Side-chain requirements of a minibinder against a Crocinitomix DUF3887 protein

The target is a DUF3887 domain-containing protein from Crocinitomix.

Target sequence: MFAVGLLFSSCSTDKAELVADDFHQKLDEGDYDYICDNLIDTEADESLPDNFREFFAQVDSWGAQTNRAKSMGFSKKYNNGVTTVKLEYEFDITEYHMYESMVLVERADGYKIFMCVMNSDKSTVDAKTSEY

The binder is a 71-residue minibinder.

Starting sequence: RALRPDDLQPDSDYELNAMAYLPGQDRYIAFATRRRDGARESYLFVFDADDRLLAKYRRDADSKAWVELPL

This is the structural model for those sequences.
């Protein structure tokens, strides 16, 4: 029964999760061109991929992310013809435990990232992404 | 008053795109898009550990460089 349930429920956020997994792998590899060219939304703001390069520079300065795991929380919303998905992750950097929320929008060619918040304080991450 | 990170909320003029802070840092960045008169403008903000604005930049549409703005 779990296998059947997973097949039906996996249609709701699985595609967004694959994009997030790809993002995390490429972020770990330092392949920022791949992320900017393929994973970041451009329909609302064509400058968004280049703006994310500042985010990558900051995160790169922190050192390696370890023990990354997806948290149980997620949301999927449909507003004015636009679907957004919020995914939550946790990871460690040095001695700190970090929380991450990522928001993706569904476009014709798949999900694209348009928001990412990271903080050691989960309530801060939740507050900044509360609209999604 | 000076812009604070809490002003980058869903019901503001800004749409937050990224914000990240690691404990022990003396500053952090956030970037957001502001919609004005049908145009979008990209902003980069630098805050200190007490959430006070240290620097503000707008991306120039032509050169793609961050241009520092007065606080």

The site on the target combines a helical face, running from Ser47 to Trp62, with a strand spanning Phe114 to Asn119. Nearby lie the target's Ile93, Tyr96 and Met98, and its Lys128. In the starting design, the binder's first strand pairs with the target strand through backbone hydrogen bonds, while other binder strands lie against the helical face. Each mutant below carries one swap and is compared with the working design, the best one up to that point. All structures and binding outcomes are computed, and none has been checked by experiment.

The swap F31V lies in the binder's second strand, where Phe31 rests against the target's Asn51 and Phe55. On this prediction, it would make binding stronger, and the mutant becomes the working design. Val31 keeps the contact with Asn51 but no longer reaches Phe55, and the binder's Gln25 leaves the target's Trp62. Lost contacts do not explain a gain, but valine favors strands and may fit beneath the helix more easily than a bulky ring.

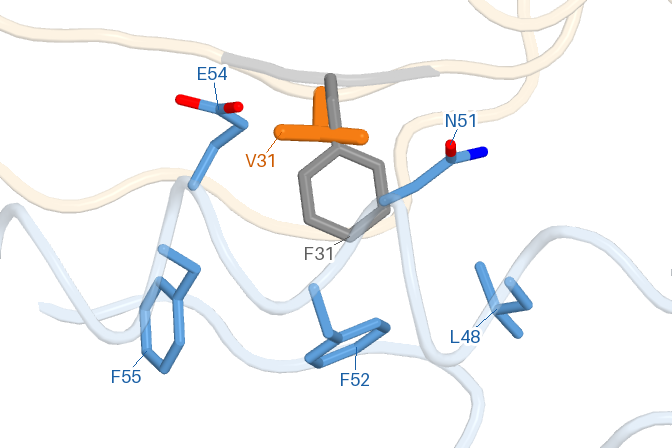
F31V beside the target's Asn51 and Phe55, with the old side chain in gray, the new one in orange and target residues in blue. The close-ups each come from a single predicted structure, whose polar contacts are dashed; the discussion ignores those that don't recur across predictions.

In the same strand, Y28I replaces a tyrosine that only grazes the target's Gln58. The predicted consequence for complex formation is a loss. Ile28 has no steady contact with the target. The binder's neighboring Ile29 loses its packing on Glu54 and its backbone hydrogen bond to Gln58, while binder Met19 and Tyr21 gain contacts along the target strand. These shifts give no clear cause, though the tyrosine may support the binder's own fold.

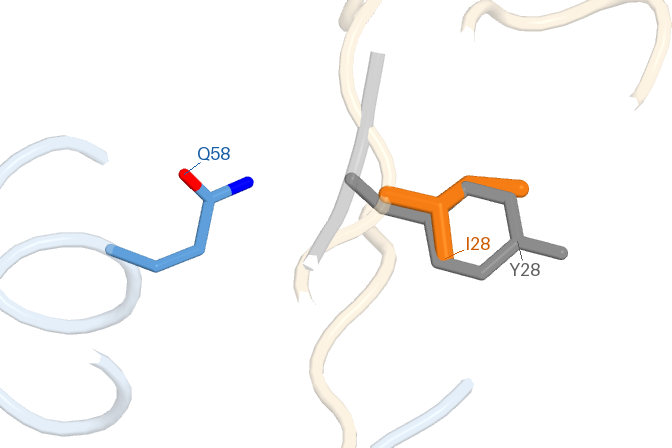
Y28I with the target's Gln58.

Asn17, in the binder's first strand, touches the target's Leu48, hydrogen-bonds to the backbone of Phe114 and pairs with Cys116. When N17L is introduced into the working design, predicted binding is weakened. Leu17 retains the Leu48 contact and the backbone pairing, but its side chain cannot form hydrogen bonds and the link to Phe114 disappears. Among other shifts, the binder's Ala18 loses the target's Phe52. The position probably benefits from a polar amide.

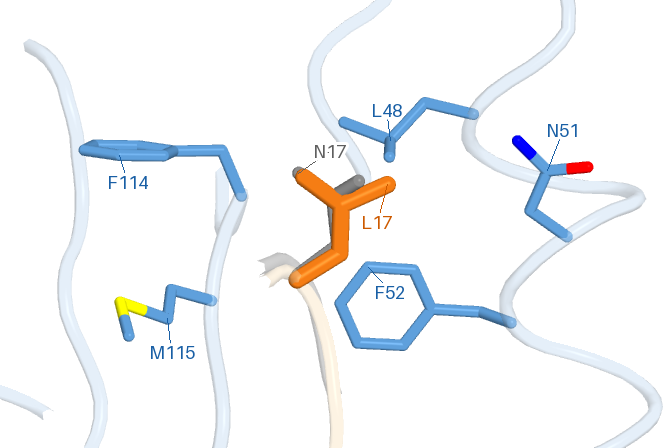
N17L among the target's Leu48, Asn51, Phe52 and Phe114.

Further along that strand, A20F replaces an alanine that sits against the target's Phe55 and Trp62. The mutation is predicted to compromise affinity severely. Phe20 keeps those partners and adds Val59 and Met118, while the binder's Ala18 again loses Phe52. More contacts need not mean a better fit: a large ring between the target's helix and strand probably crowds a space suited to a methyl group.

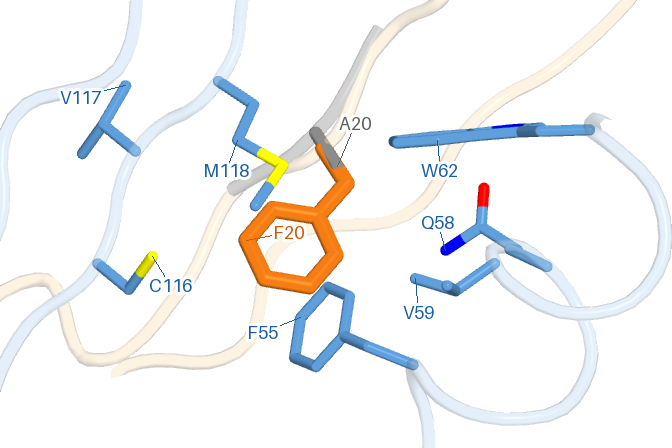
A20F surrounded by the target's Phe55, Val59, Trp62 and Met118.

The next mutant, Y21W, alters a binder residue whose backbone pairs with the target's Met118. On this prediction, binding would be about the same. Trp21 preserves the pairing and gains no partner of its own. Because these hydrogen bonds come from the main chain, the choice of ring probably matters little.

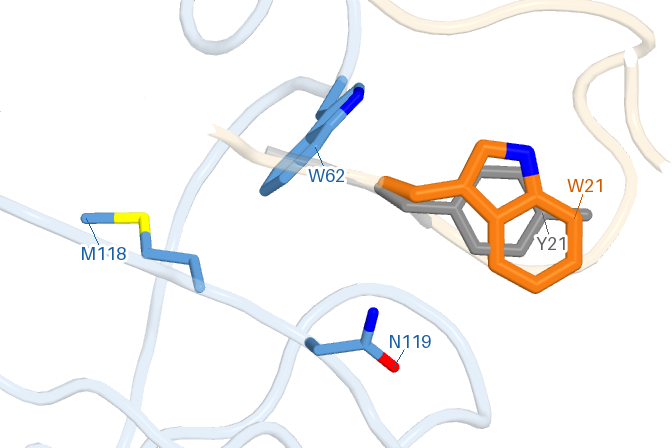
Y21W near the target's Met118 and Asn119.

In the binder's fourth strand, R59Q removes an arginine that hydrogen-bonds to the target's Asn51. For complex formation, the modelled result is a loss. Gln59 only brushes Ser47, Asp50 and Asn51. Glutamine is polar but shorter and uncharged, so it likely lacks both the reach to hold Asn51 and the attraction to acidic Asp50.

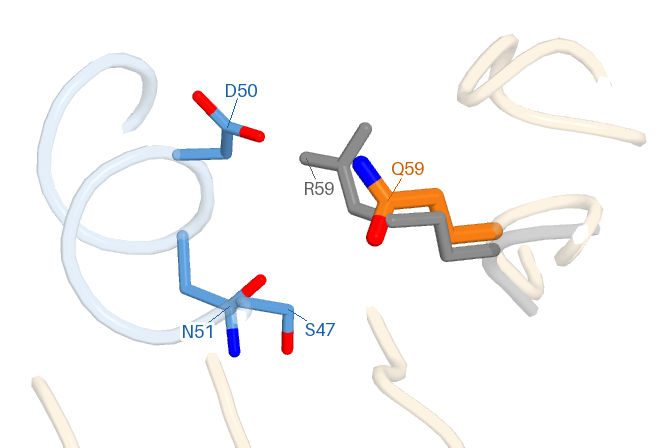
R59Q facing the target's Ser47, Asp50 and Asn51.

Another binder arginine, Arg40 in the third strand, donates a hydrogen bond to the backbone of the target's Ala44. With R40M introduced, predicted binding is essentially unchanged. Met40 makes only glancing contact with Ala44 and Asp45, and the binder's Thr33 also loses its hydrogen bond to Asp45. Polar links to this target loop seem to contribute little, perhaps because water competes for them.

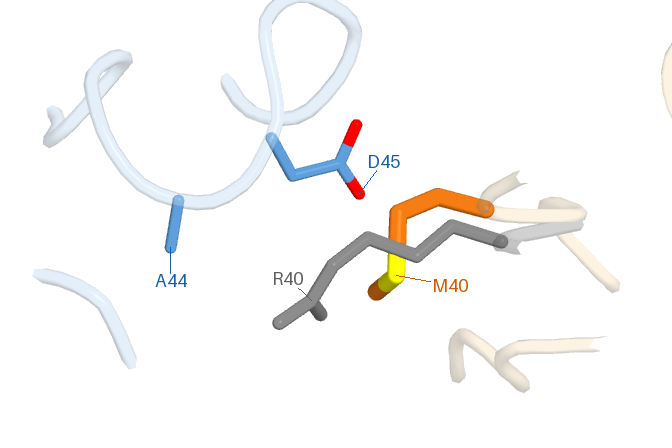
R40M next to the target's Ala44 and Asp45.

The swap L22F falls in the loop after the binder's first strand, where Leu22 nestles among the target's Trp62, Ile93, Tyr96 and Met98. The mutation is predicted to boost affinity, and it joins F31V in the working design. Phe22 has the same partners, but its larger, flat ring probably fills this hydrophobic pocket more completely. Binder Met19 and Tyr21 now pack against the target's Val117 and Asn119, and binder Asn17 hydrogen-bonds to Asn51, although binder Ile29 gives up its backbone bond to Gln58.

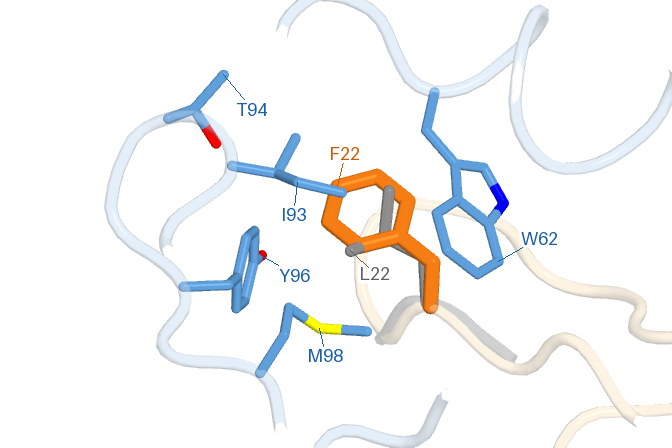
L22F among the target's Trp62, Ile93, Tyr96 and Met98.

Y21R returns to the binder's Tyr21, which now touches the target's Asn119 as well as pairing with Met118. On this prediction, the swap would make no real difference to binding. Arg21 keeps both interactions. The tolerance of tyrosine, tryptophan and arginine alike supports the inference that this position works mainly through its backbone.

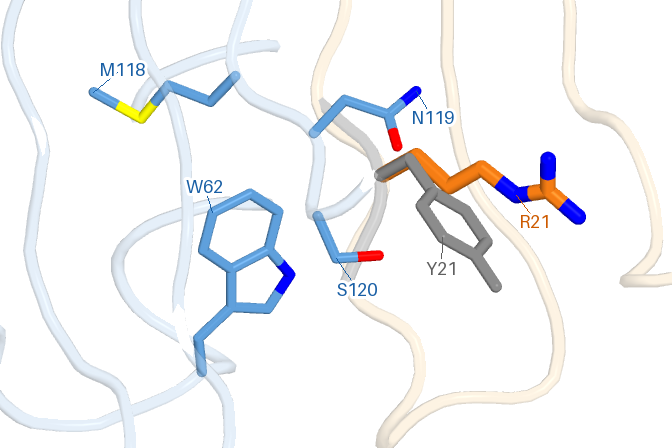
Y21R alongside the target's Met118, Asn119 and Ser120.

In the binder's third strand, L44F enlarges a leucine that leans on the target's Glu54. The computed effect on complex formation is negligible. Phe44 also lies against Glu54, while the binder's Ile29 loses its contact with that residue. A charged helix surface presumably offers no pocket to reward the extra hydrophobic bulk.

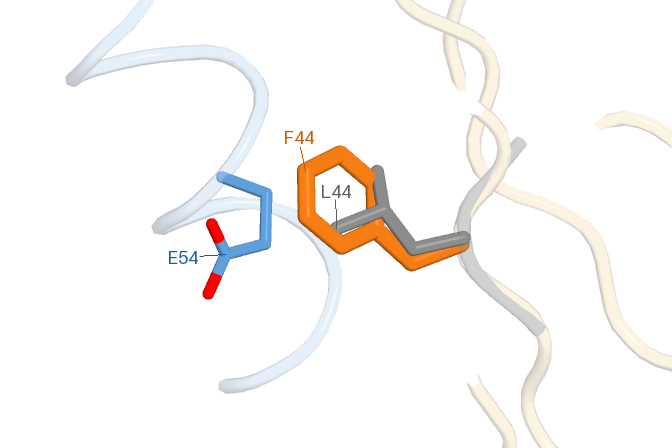
L44F with the target's Glu54.

Leu8, in the binder's N-terminal loop, forms a backbone hydrogen bond to the target's Lys128. When L8Y is introduced, modelled binding stays about level. Tyr8 has no steady target contact, and the binder's Pro5 and Pro10 lose their links to Lys128 and Glu131, respectively. That so much can detach without evident cost suggests that this loop contributes little.

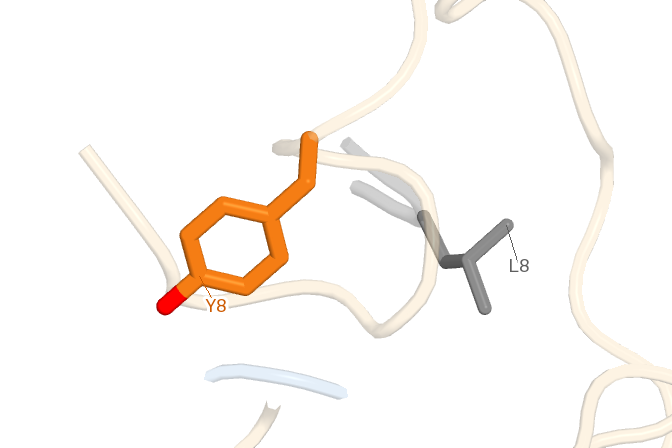
L8Y, with the old binder laid onto the new pose and no target residue close enough to be drawn.

R27T shortens a residue in the binder's second strand that has only marginal contact with the target's Gln58. The mutation is expected to spare affinity. Thr27 remains just as marginal, and the backbone bond from binder Leu8 to the target's Lys128 lapses. Neither length nor positive charge appears necessary here.

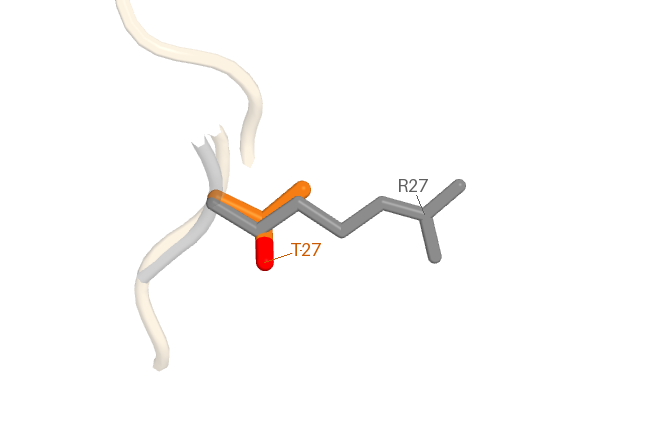
R27T, with no target residue near enough to be shown.

Back in the binder's first strand, L16F replaces a leucine lying against the target's Lys128. On this prediction, binding would be much weaker. Phe16 keeps Lys128 and also reaches Met115 and Val117. The binder's Arg59 trades a hydrogen bond to the backbone of Asp50 for a salt bridge with that residue, and binder Gln25 loses its bond to the backbone of the target's Ser61. The contacts alone do not account for so large a drop, but a rigid ring may strain the fit of the paired strands.

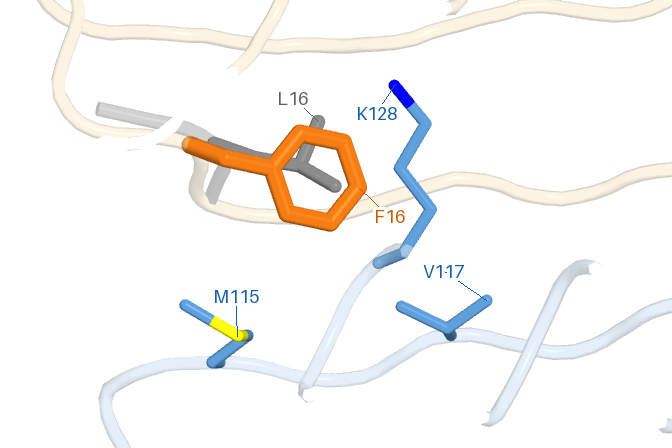
L16F against the target's Met115, Val117 and Lys128.

F22V shrinks the binder side chain enclosed by the target's Trp62, Ile93, Tyr96 and Met98. The predicted consequence for the complex is a large loss. Val22 still touches all of them, and the backbone of binder Pro23 gains a hydrogen bond to Tyr96, but binder Met19 loses Val117 and binder Gln25 loses the Ser61 backbone. Valine, leucine and phenylalanine thus share the same partners yet fare differently. How fully the side chain fills the pocket is the likely distinction.

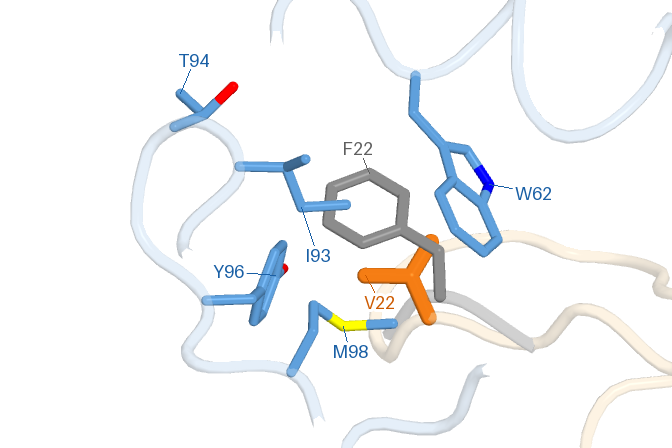
F22V with the target's Trp62, Ile93, Tyr96 and Met98.

The adjacent binder residue, Pro23, sits against the target's Tyr96 and Ser120. When P23N is introduced, predicted binding is greatly weakened. Asn23 loses that packing and makes a backbone hydrogen bond to Ser120 instead. Binder Ala20 and Tyr21 also gain backbone bonds, while binder Met19 loses the target's Val117 and binder Gln25 its bond to Gln58. Proline probably supplies both a nonpolar face for the tyrosine ring and a rigid loop that positions the binder's Phe22, and extra hydrogen bonds do not appear to compensate.

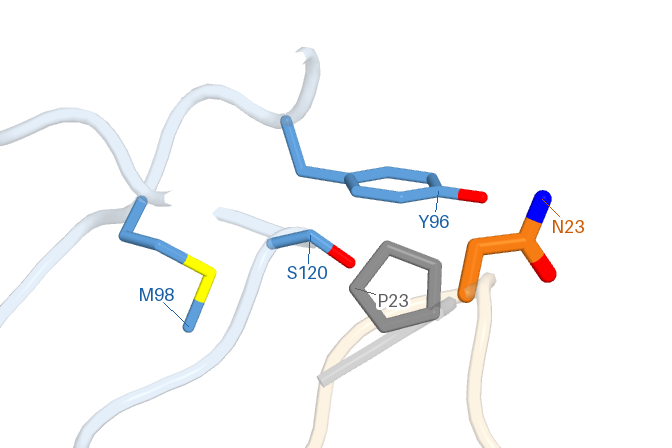
P23N near the target's Tyr96, Met98 and Ser120.

L8F revisits the binder's Leu8, whose backbone bonds to the target's Lys128. The mutation is predicted to leave affinity much as it is. Phe8 loses the bond and only skims Lys128. As with tyrosine, the result suggests that this contact is dispensable and that a ring adds nothing.

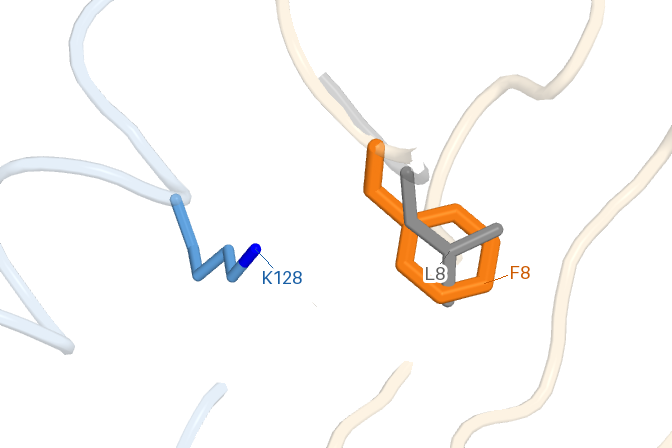
L8F beside the target's Lys128.

M19N alters the middle of the binder's first strand, where Met19 pairs with the target's Cys116 and Met118 and lies across Val117 and Lys128. On this prediction, the swap would make binding weaker. Asn19 keeps all these contacts, although binder Pro5 and Leu8 lose their bonds to Lys128 and binder Arg59 its bond to the Asp50 backbone. The Lys128 bonds were also lost in L8Y without evident cost. More likely, the short, polar asparagine covers Val117 less well and is less suited to a strand.

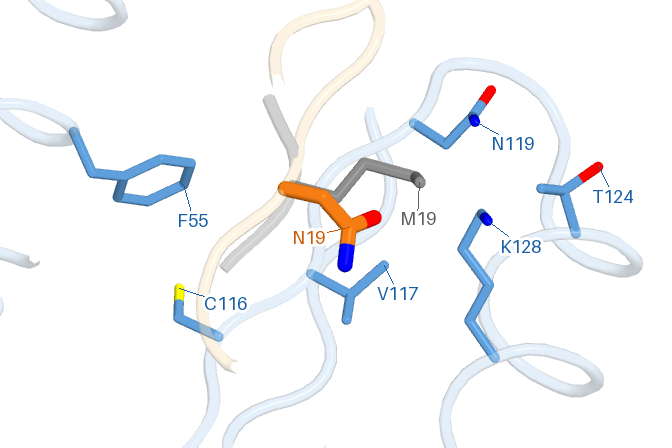
M19N with the target's Cys116, Val117, Asn119 and Lys128.

The best design overall carries F31V and L22F. Its predicted binding is far better than that of the starting design, and its interface is modelled with confidence.

Final sequence: RALRPDDLQPDSDYELNAMAYFPGQDRYIAVATRRRDGARESYLFVFDADDRLLAKYRRDADSKAWVELPL

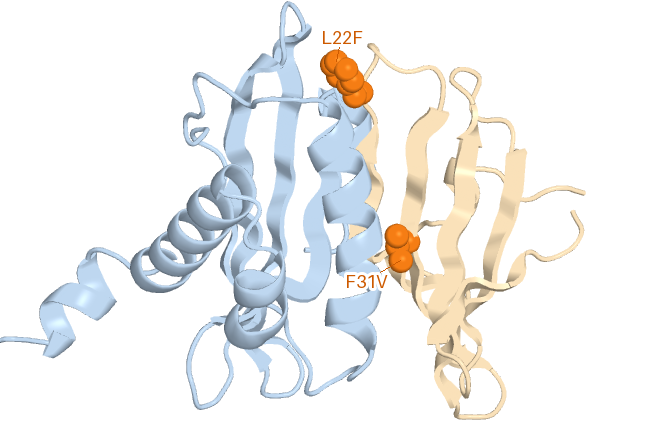
The final complex, with the target in pale blue, the binder in pale orange and the side chains that differ from the start as orange spheres.

The predictions favor a binder that pairs a strand with the target's Cys116 and Met118 and fills the pocket formed by Trp62, Ile93, Tyr96 and Met98. Phenylalanine at binder position 22 suits that pocket best of the residues tried, with proline at 23 against the target's Tyr96. Along the binder's pairing strand, they favor leucine over an aromatic ring at 16, a polar asparagine at 17, a nonpolar methionine at 19 and a small alanine at 20. Toward the helical face, they favor a compact valine at binder position 31 and a long, charged arginine at 59, near the target's Asp50 and Asn51. The binder's Tyr28 is also worth keeping despite its slight contact, whereas positions 8, 21, 27, 40 and 44 tolerate the swaps tried. The changes to avoid most, on these predictions, are bulky rings at binder positions 16 and 20, a small side chain at 22 and the loss of proline at 23, even when such swaps add contacts.